The target surface in question combines β-strands, a short helix and several loops, offering both greasy side chains and exposed backbone. It belongs to a possible bacterial 1-aminocyclopropane-1-carboxylate oxidase.

Target sequence: MDSYQSTLRMLHYFAIPEHLRGDLGLWRAGAHTDFDCLTLLFQQEGQGGLQVLPGKEMDTQEWTPIEPSEDAITCNIGDMLMRWSDDRLPSNFHRVKNPGPDGDHGARYSLAFFAQANRDVVISGPAGKYPDITAEDYLYQRVNANFAKEK

Starting minibinder: QSDFDEDEDVDEDAVFLKNGGLAVFKIKFKNPPDPSTVEILLEIVKIVLEELIDRIFKRFGDSEDDKKRLKKIADNIMDSVESFFDEFRKQ

In silico complex, binder last:
């Protein structure tokens, strides 16, 4: 019963102060991938800024803007599912930019569901590209590596 | 006899990026969702995983054995997500 790792979160982005509005270099959330298997993101209509990049190679690919809609769910593939599929499903780098001068600078809310594997599930791809690892150990490695890199 | 609306709930607007990444998956509900958010989330996860498996099979031409292995991955994810919602409902 306590083996699950999935989470449901409400993400709250504060309103952009007036003096920062129109600064296209200021990101609401910097580029990253999710450590999970699959992320379902429900966004408010009219509050754009989400951009996604396929795969892990940021320097060779174009960022794709994703326009939110109340009848659409944005689905991002996480690092766990990428490993589990032997990289057949690339995880997505994604980021959230601030709106341009004419955009919505108000507070923003998103609902995110992070689908994970239970702790003791063994992550083993169809062709064995990576060594087997439990979902718990994988997440532990990713979290520790992330803290070591994000000083 | 089941209504064909379930097939229309899995919209073909899923967007695969140039290298096979998934960016957007539109799910169009014919009817208002039932009040249970848990059941809606479970169905969405299932639909997305089934579509991802179908797309891998079509694009990479994997064997039926590979398809079975990918389906088992999806089953494990669904079991894990159901375990989470079972605990969530108790709280």

All structures are predicted, and every verdict on binding is computed from their interfaces, not measured. Each trial changes the parent, the best binder so far.

## Trial 1

Problem: What does Leu17Tyr/Glu87Pro/Lys90Leu do to the starting binder?

Solution: It ranks lower. Neither version docks convincingly, so contacts cannot explain why. Proline may disturb the binder's second helix, though it is not tested alone.

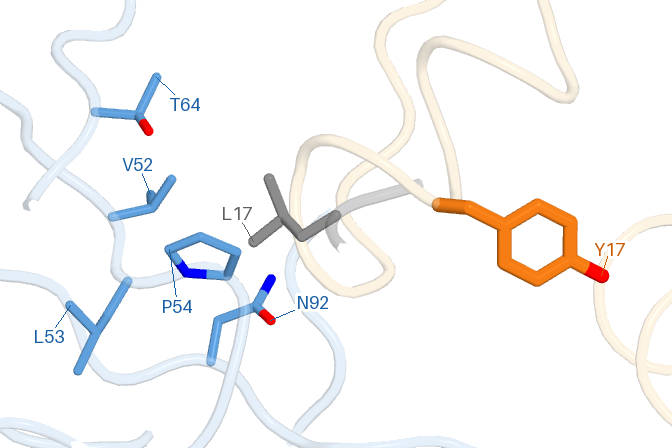
Leu17Tyr near target Val52, Pro54 and Asn92, with the old side chain gray, the new one orange and target residues blue. Here and below, any dashes link polar atoms that lie close in one sampled model; a bond that most other predictions lack is treated as absent in the text.

## Trial 2

Problem: How do the aromatic rings of Lys26Tyr/Val48Phe fare?

Solution: They bring a predicted loss. With extra bulk on the binder's second strand and first helix, its placement remains uncertain.

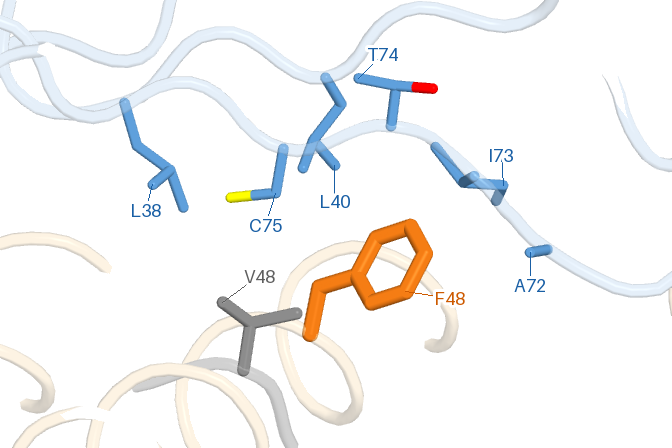
Val48Phe near target Leu38, Leu40 and Ile73.

## Trial 3

Problem: What follows from Leu41Ser/Asp79His, one change in each helix?

Solution: The ranking hardly moves, and the parent stays. Removing a greasy side chain and a negative charge yields no reliable pose to interpret.

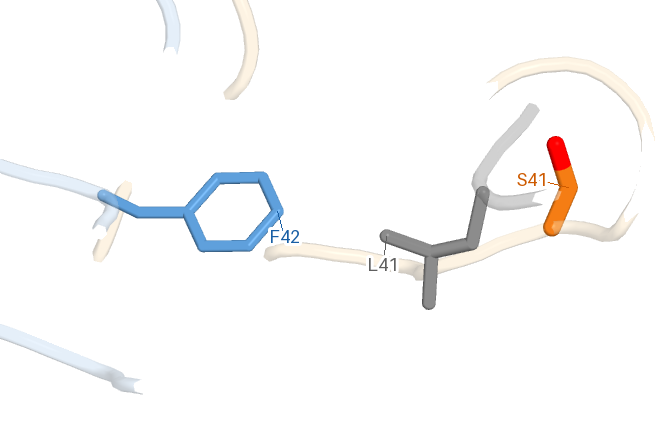
Leu41Ser near target Phe42.

## Trial 4

Problem: What is the effect of Ala23Leu/Ile73Phe?

Solution: The pair is expected to hurt. Both side chains grow, on the second strand and second helix respectively, but docking remains too doubtful to suggest a cause.

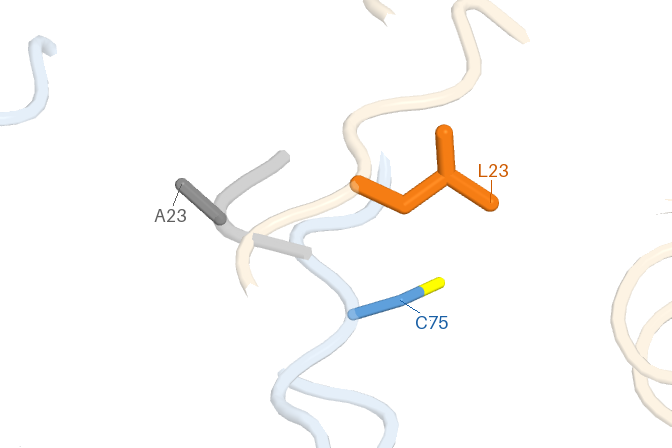
Ala23Leu near target Cys75, with the old binder overlaid on the new pose.

## Trial 5

Problem: How does Leu70Tyr/Ser80Asp, in the second helix, compare?

Solution: It gives a large predicted gain and becomes the parent. A credible pose appears, with Tyr70 against target Ser85 and Pro126. Asp80 nestles among target Tyr4, Gln116, Ala117 and Asn118, hydrogen-bonding to the backbone of Gln5, Ser6 and Asn118 and to the Ser6 side chain. A carboxylate suits backbone NH groups and may anchor these loops, although the two changes share the credit.

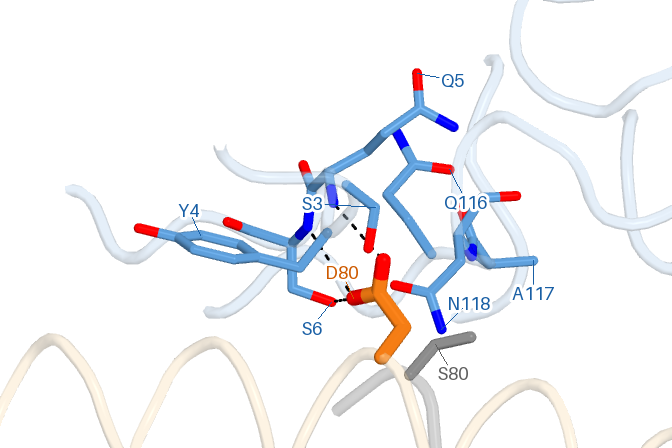
Ser80Asp among target Tyr4, Gln5, Ser6 and Asn118.

## Trial 6

Problem: What comes of Gln1Ser/Leu41Ile/Ser83Gln?

Solution: This is a better predicted binder, and all three changes carry forward. In the first helix, Ile41 retains leucine's contact with target Phe42 and adds Phe113. Gln83 still rests on target Tyr4, and its longer side chain hydrogen-bonds to Ser3 and Asn118. Both plausibly contribute, while position 1 makes no lasting contact. Binder Ala23 also gains a backbone hydrogen bond to target Ile77.

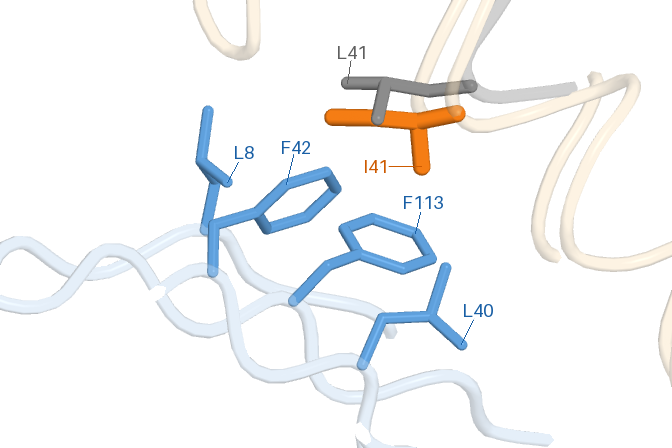
Leu41Ile beside target Phe42 and Phe113.

## Trial 7

Problem: Where does Asn19Ile/Val24Leu/Phe60Leu/Gln83Asp rank?

Solution: Far lower, and the pose shifts. Ile19 reaches target Cys75 and Ile77, but binder residues 23 and 25 lose their backbone bonds there, and Leu24 gives up valine's contacts with target Val52 and Asn92. Leu60 still meets target Arg88, while Asp83 holds Asn118 but loses Ser3. Disrupted strand pairing may be part of the cost.

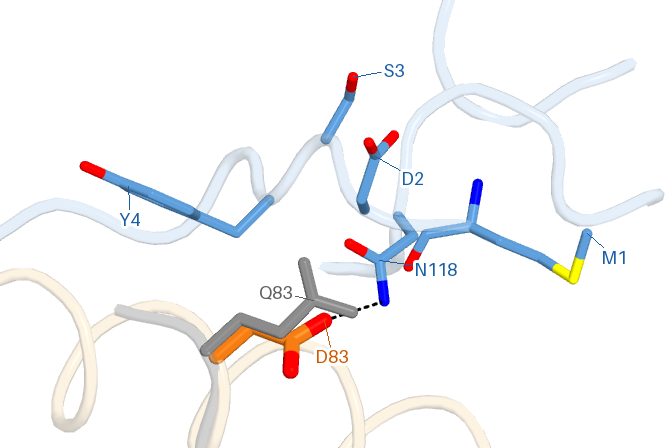
Gln83Asp near target Ser3, Tyr4 and Asn118.

## Trial 8

Problem: What happens with Ala14Gly/Phe25Leu/Pro32Phe/Asp62Ile?

Solution: The prediction is about even, so the parent remains. Residue 25 switches its backbone bond from target Cys75 to Ile73. In a binder loop, Phe32 keeps target Glu70 and trades Asp71 for Phe42 and Gln43. Ile62 cannot keep the salt bridge to target Arg88, but binder Asp66 takes it over, so these exchanges may cancel. Position 14 stays out of contact.

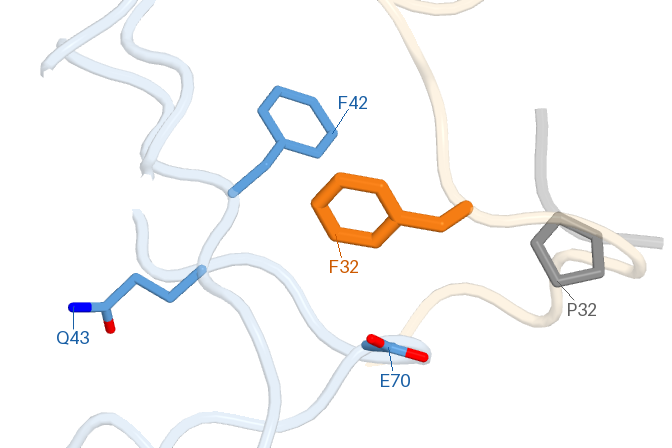
Pro32Phe near target Phe42, Gln43 and Glu70, with the old binder overlaid on the new pose.

## Trial 9

Problem: How does the binder respond to Ala23Val/Pro35Leu/Tyr70Trp?

Solution: It ranks level with the parent, which stays. Val23 loses alanine's backbone bond to target Ile77 and its packing against Pro54, Pro90 and Asn92. Position 35 hardly meets the target either way. Trp70 keeps target Ser85 and Pro126 and lies against Arg88 instead of hydrogen-bonding to it, suggesting that either ring can serve. The contacts leave unclear why the strand's losses cost so little.

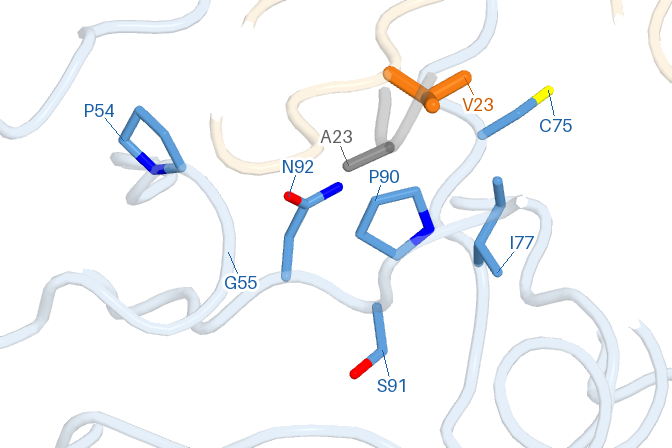
Ala23Val near target Ile77, Pro90 and Asn92.

## Trial 10

Problem: What results from the valines of Ile44Val/Ile56Val/Arg69Val/Ile77Val?

Solution: There is no clear predicted difference, and none is kept. Binder Val44 loses target Phe42, Val77 loses Trp84, and Val69 forfeits arginine's bond to the Pro126 backbone. Yet each retains some packing, and Val56 still touches target Arg88 and Leu89. These helical positions seem to tolerate trimming.

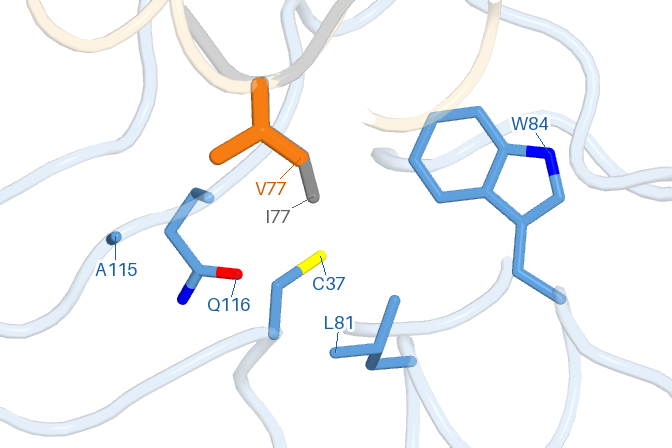
Ile77Val near target Cys37 and Trp84.

## Trial 11

Problem: How does Phe25Trp/Tyr70Leu/Asp80Gln/Val81His perform?

Solution: It suffers a large predicted loss, and no trustworthy pose survives. Position 80 gives up the carboxylate that bonded to the target's loops, and position 70 its ring. Polar histidine replaces a valine that sat against target Phe113 and Ala115, while tryptophan enlarges the residue paired with Cys75. Any of these could be responsible.

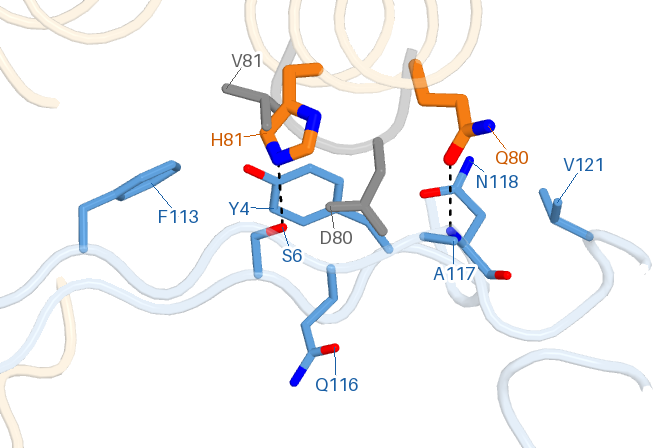
Asp80Gln/Val81His near target Ser6, Phe113 and Asn118.

## Trial 12

Problem: What does Lys18Arg/Lys26Gln/Ile27Val/Phe85Ala bring?

Solution: The set is expected to help and becomes the parent. Lys26 touched target Ala72 and bonded to the Glu67 backbone; Gln26 instead packs against and hydrogen-bonds to Thr74, a natural partner for an amide. Val27 keeps the backbone bond to target Ile73 but loses Cys75. Positions 18 and 85 have no persistent target contact. Gln26 is a plausible, unisolated source of the gain.

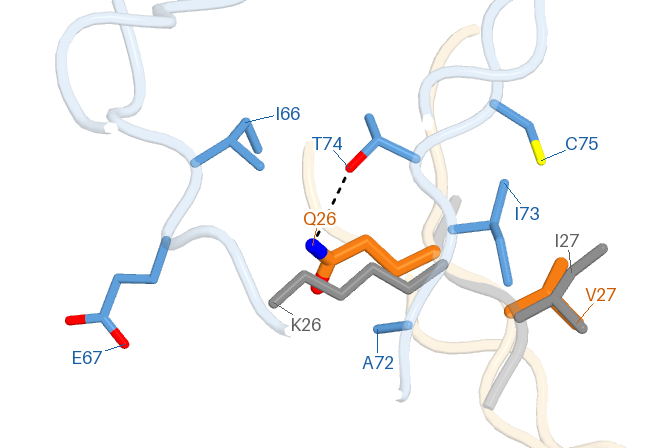
Lys26Gln/Ile27Val beside target Ile73, Thr74 and Cys75.

## Trial 13

Problem: What is the outcome of Asp66Glu/Asn76Leu, in the second helix?

Solution: Predicted binding is essentially unchanged, and the parent stands. The longer Glu66 only grazes target Arg88. Leu76 touches target Trp84 and Val121 just as asparagine does, so this spot appears to accept polar or greasy residues of similar size.

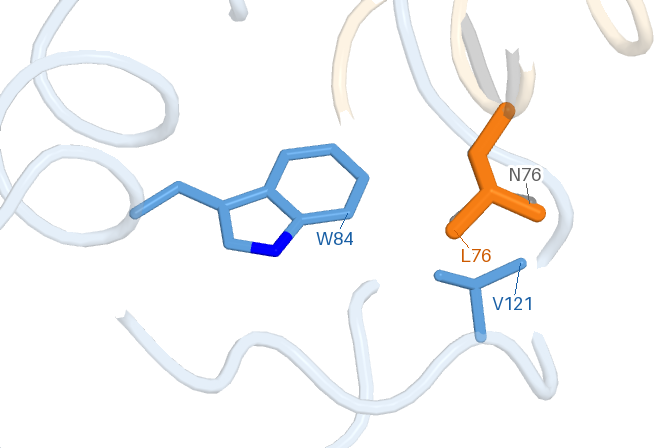
Asn76Leu beside target Trp84 and Val121.

## Trial 14

Problem: How does Ile41Leu/Val45Phe/Asp80Ala/Phe84Leu measure up?

Solution: It is a much poorer predicted binder. Ala80 loses all of aspartate's hydrogen bonds, touching only target Ala117. Leu84 keeps target Ser6 and Thr7 but loses Tyr4, Leu8 and Phe113, and Leu41 loses Phe42. Phe45 adds target Leu38 and Ala115, apparently too little to offset the weakened grip around the target's N-terminus.

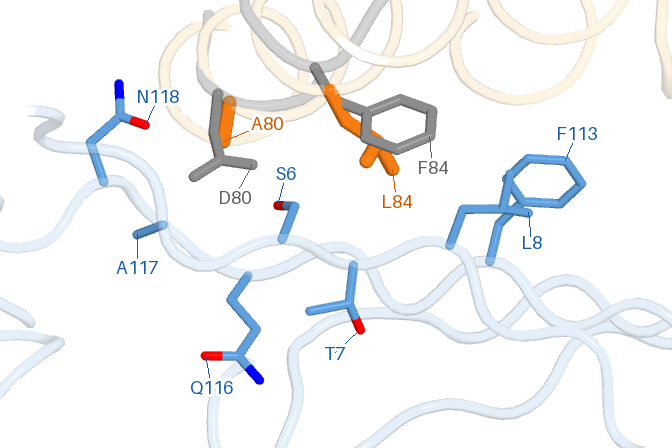
Asp80Ala/Phe84Leu near target Ser6, Leu8, Phe113 and Ala117.

## Trial 15

Problem: What does Ile41Phe/Val48Tyr/Gln83Glu do?

Solution: It ranks far lower. Phe41 adds target Leu8 to its contacts, but Tyr48 loses valine's packing against Leu38. Glu83 loses Tyr4 and glutamine's hydrogen bonds, scarcely reaching target Asn118. Binder Arg69 and Tyr70 also lose hydrogen bonds. The larger rings may unseat the helices, or the acid may be unwelcome near target Asp2.

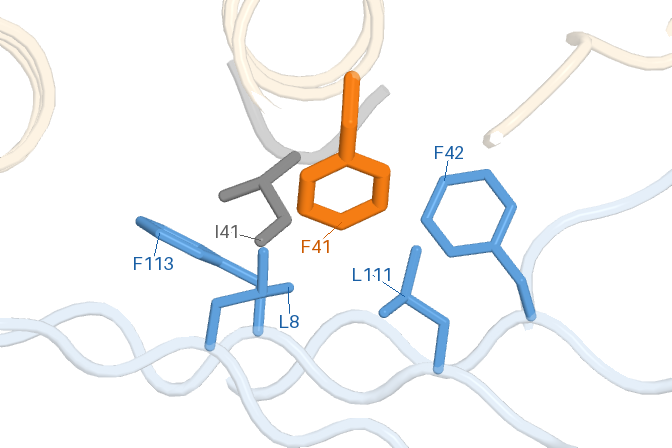
Ile41Phe near target Leu8, Phe42 and Phe113, with the old binder overlaid on the new pose.

## What the target wants

The best design comes from trial 12 and includes the changes from trials 5 and 6. It ranks far above the start, with a confidently predicted interface.

Final sequence: SSDFDEDEDVDEDAVFLRNGGLAVFQVKFKNPPDPSTVEIILEIVKIVLEELIDRIFKRFGDSEDDKKRYKKIADNIMDDVEQFADEFRKQ

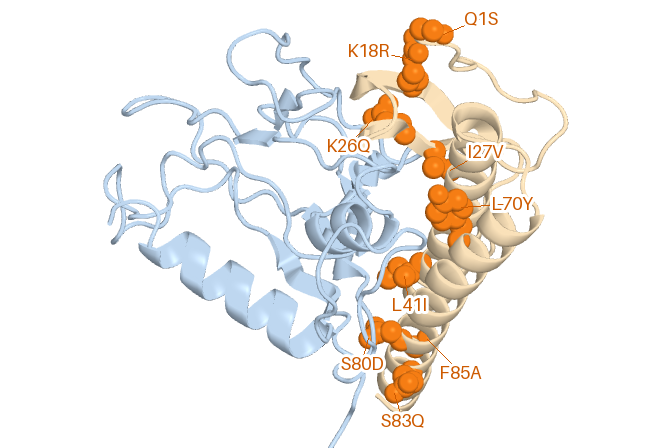
The final complex, with the target pale blue, the binder pale orange and side chains that differ from the start as orange spheres.

The predictions favor a second helix with aspartate at 80 to bond with the target's loops, glutamine at 83 for target Ser3 and Asn118, and phenylalanine at 84 against target Tyr4, Leu8 and Phe113. An aromatic ring at 70 suits target Arg88 and Pro126.

They also favor a binder strand whose residues 23, 25 and 27 pair with the backbone of target Ile77, Cys75 and Ile73, with Gln26 meeting Thr74. Modest aliphatic side chains at binder positions 41, 44, 45, 48 and 81 cover target Leu38, Leu40, Phe42 and Phe113.

Smaller residues at 44, 56, 69 and 77 appear tolerable. The predictions argue against replacing Asp80, shrinking Phe84, placing an acid at 83 or putting a large ring at 48, although each was tried only alongside other changes.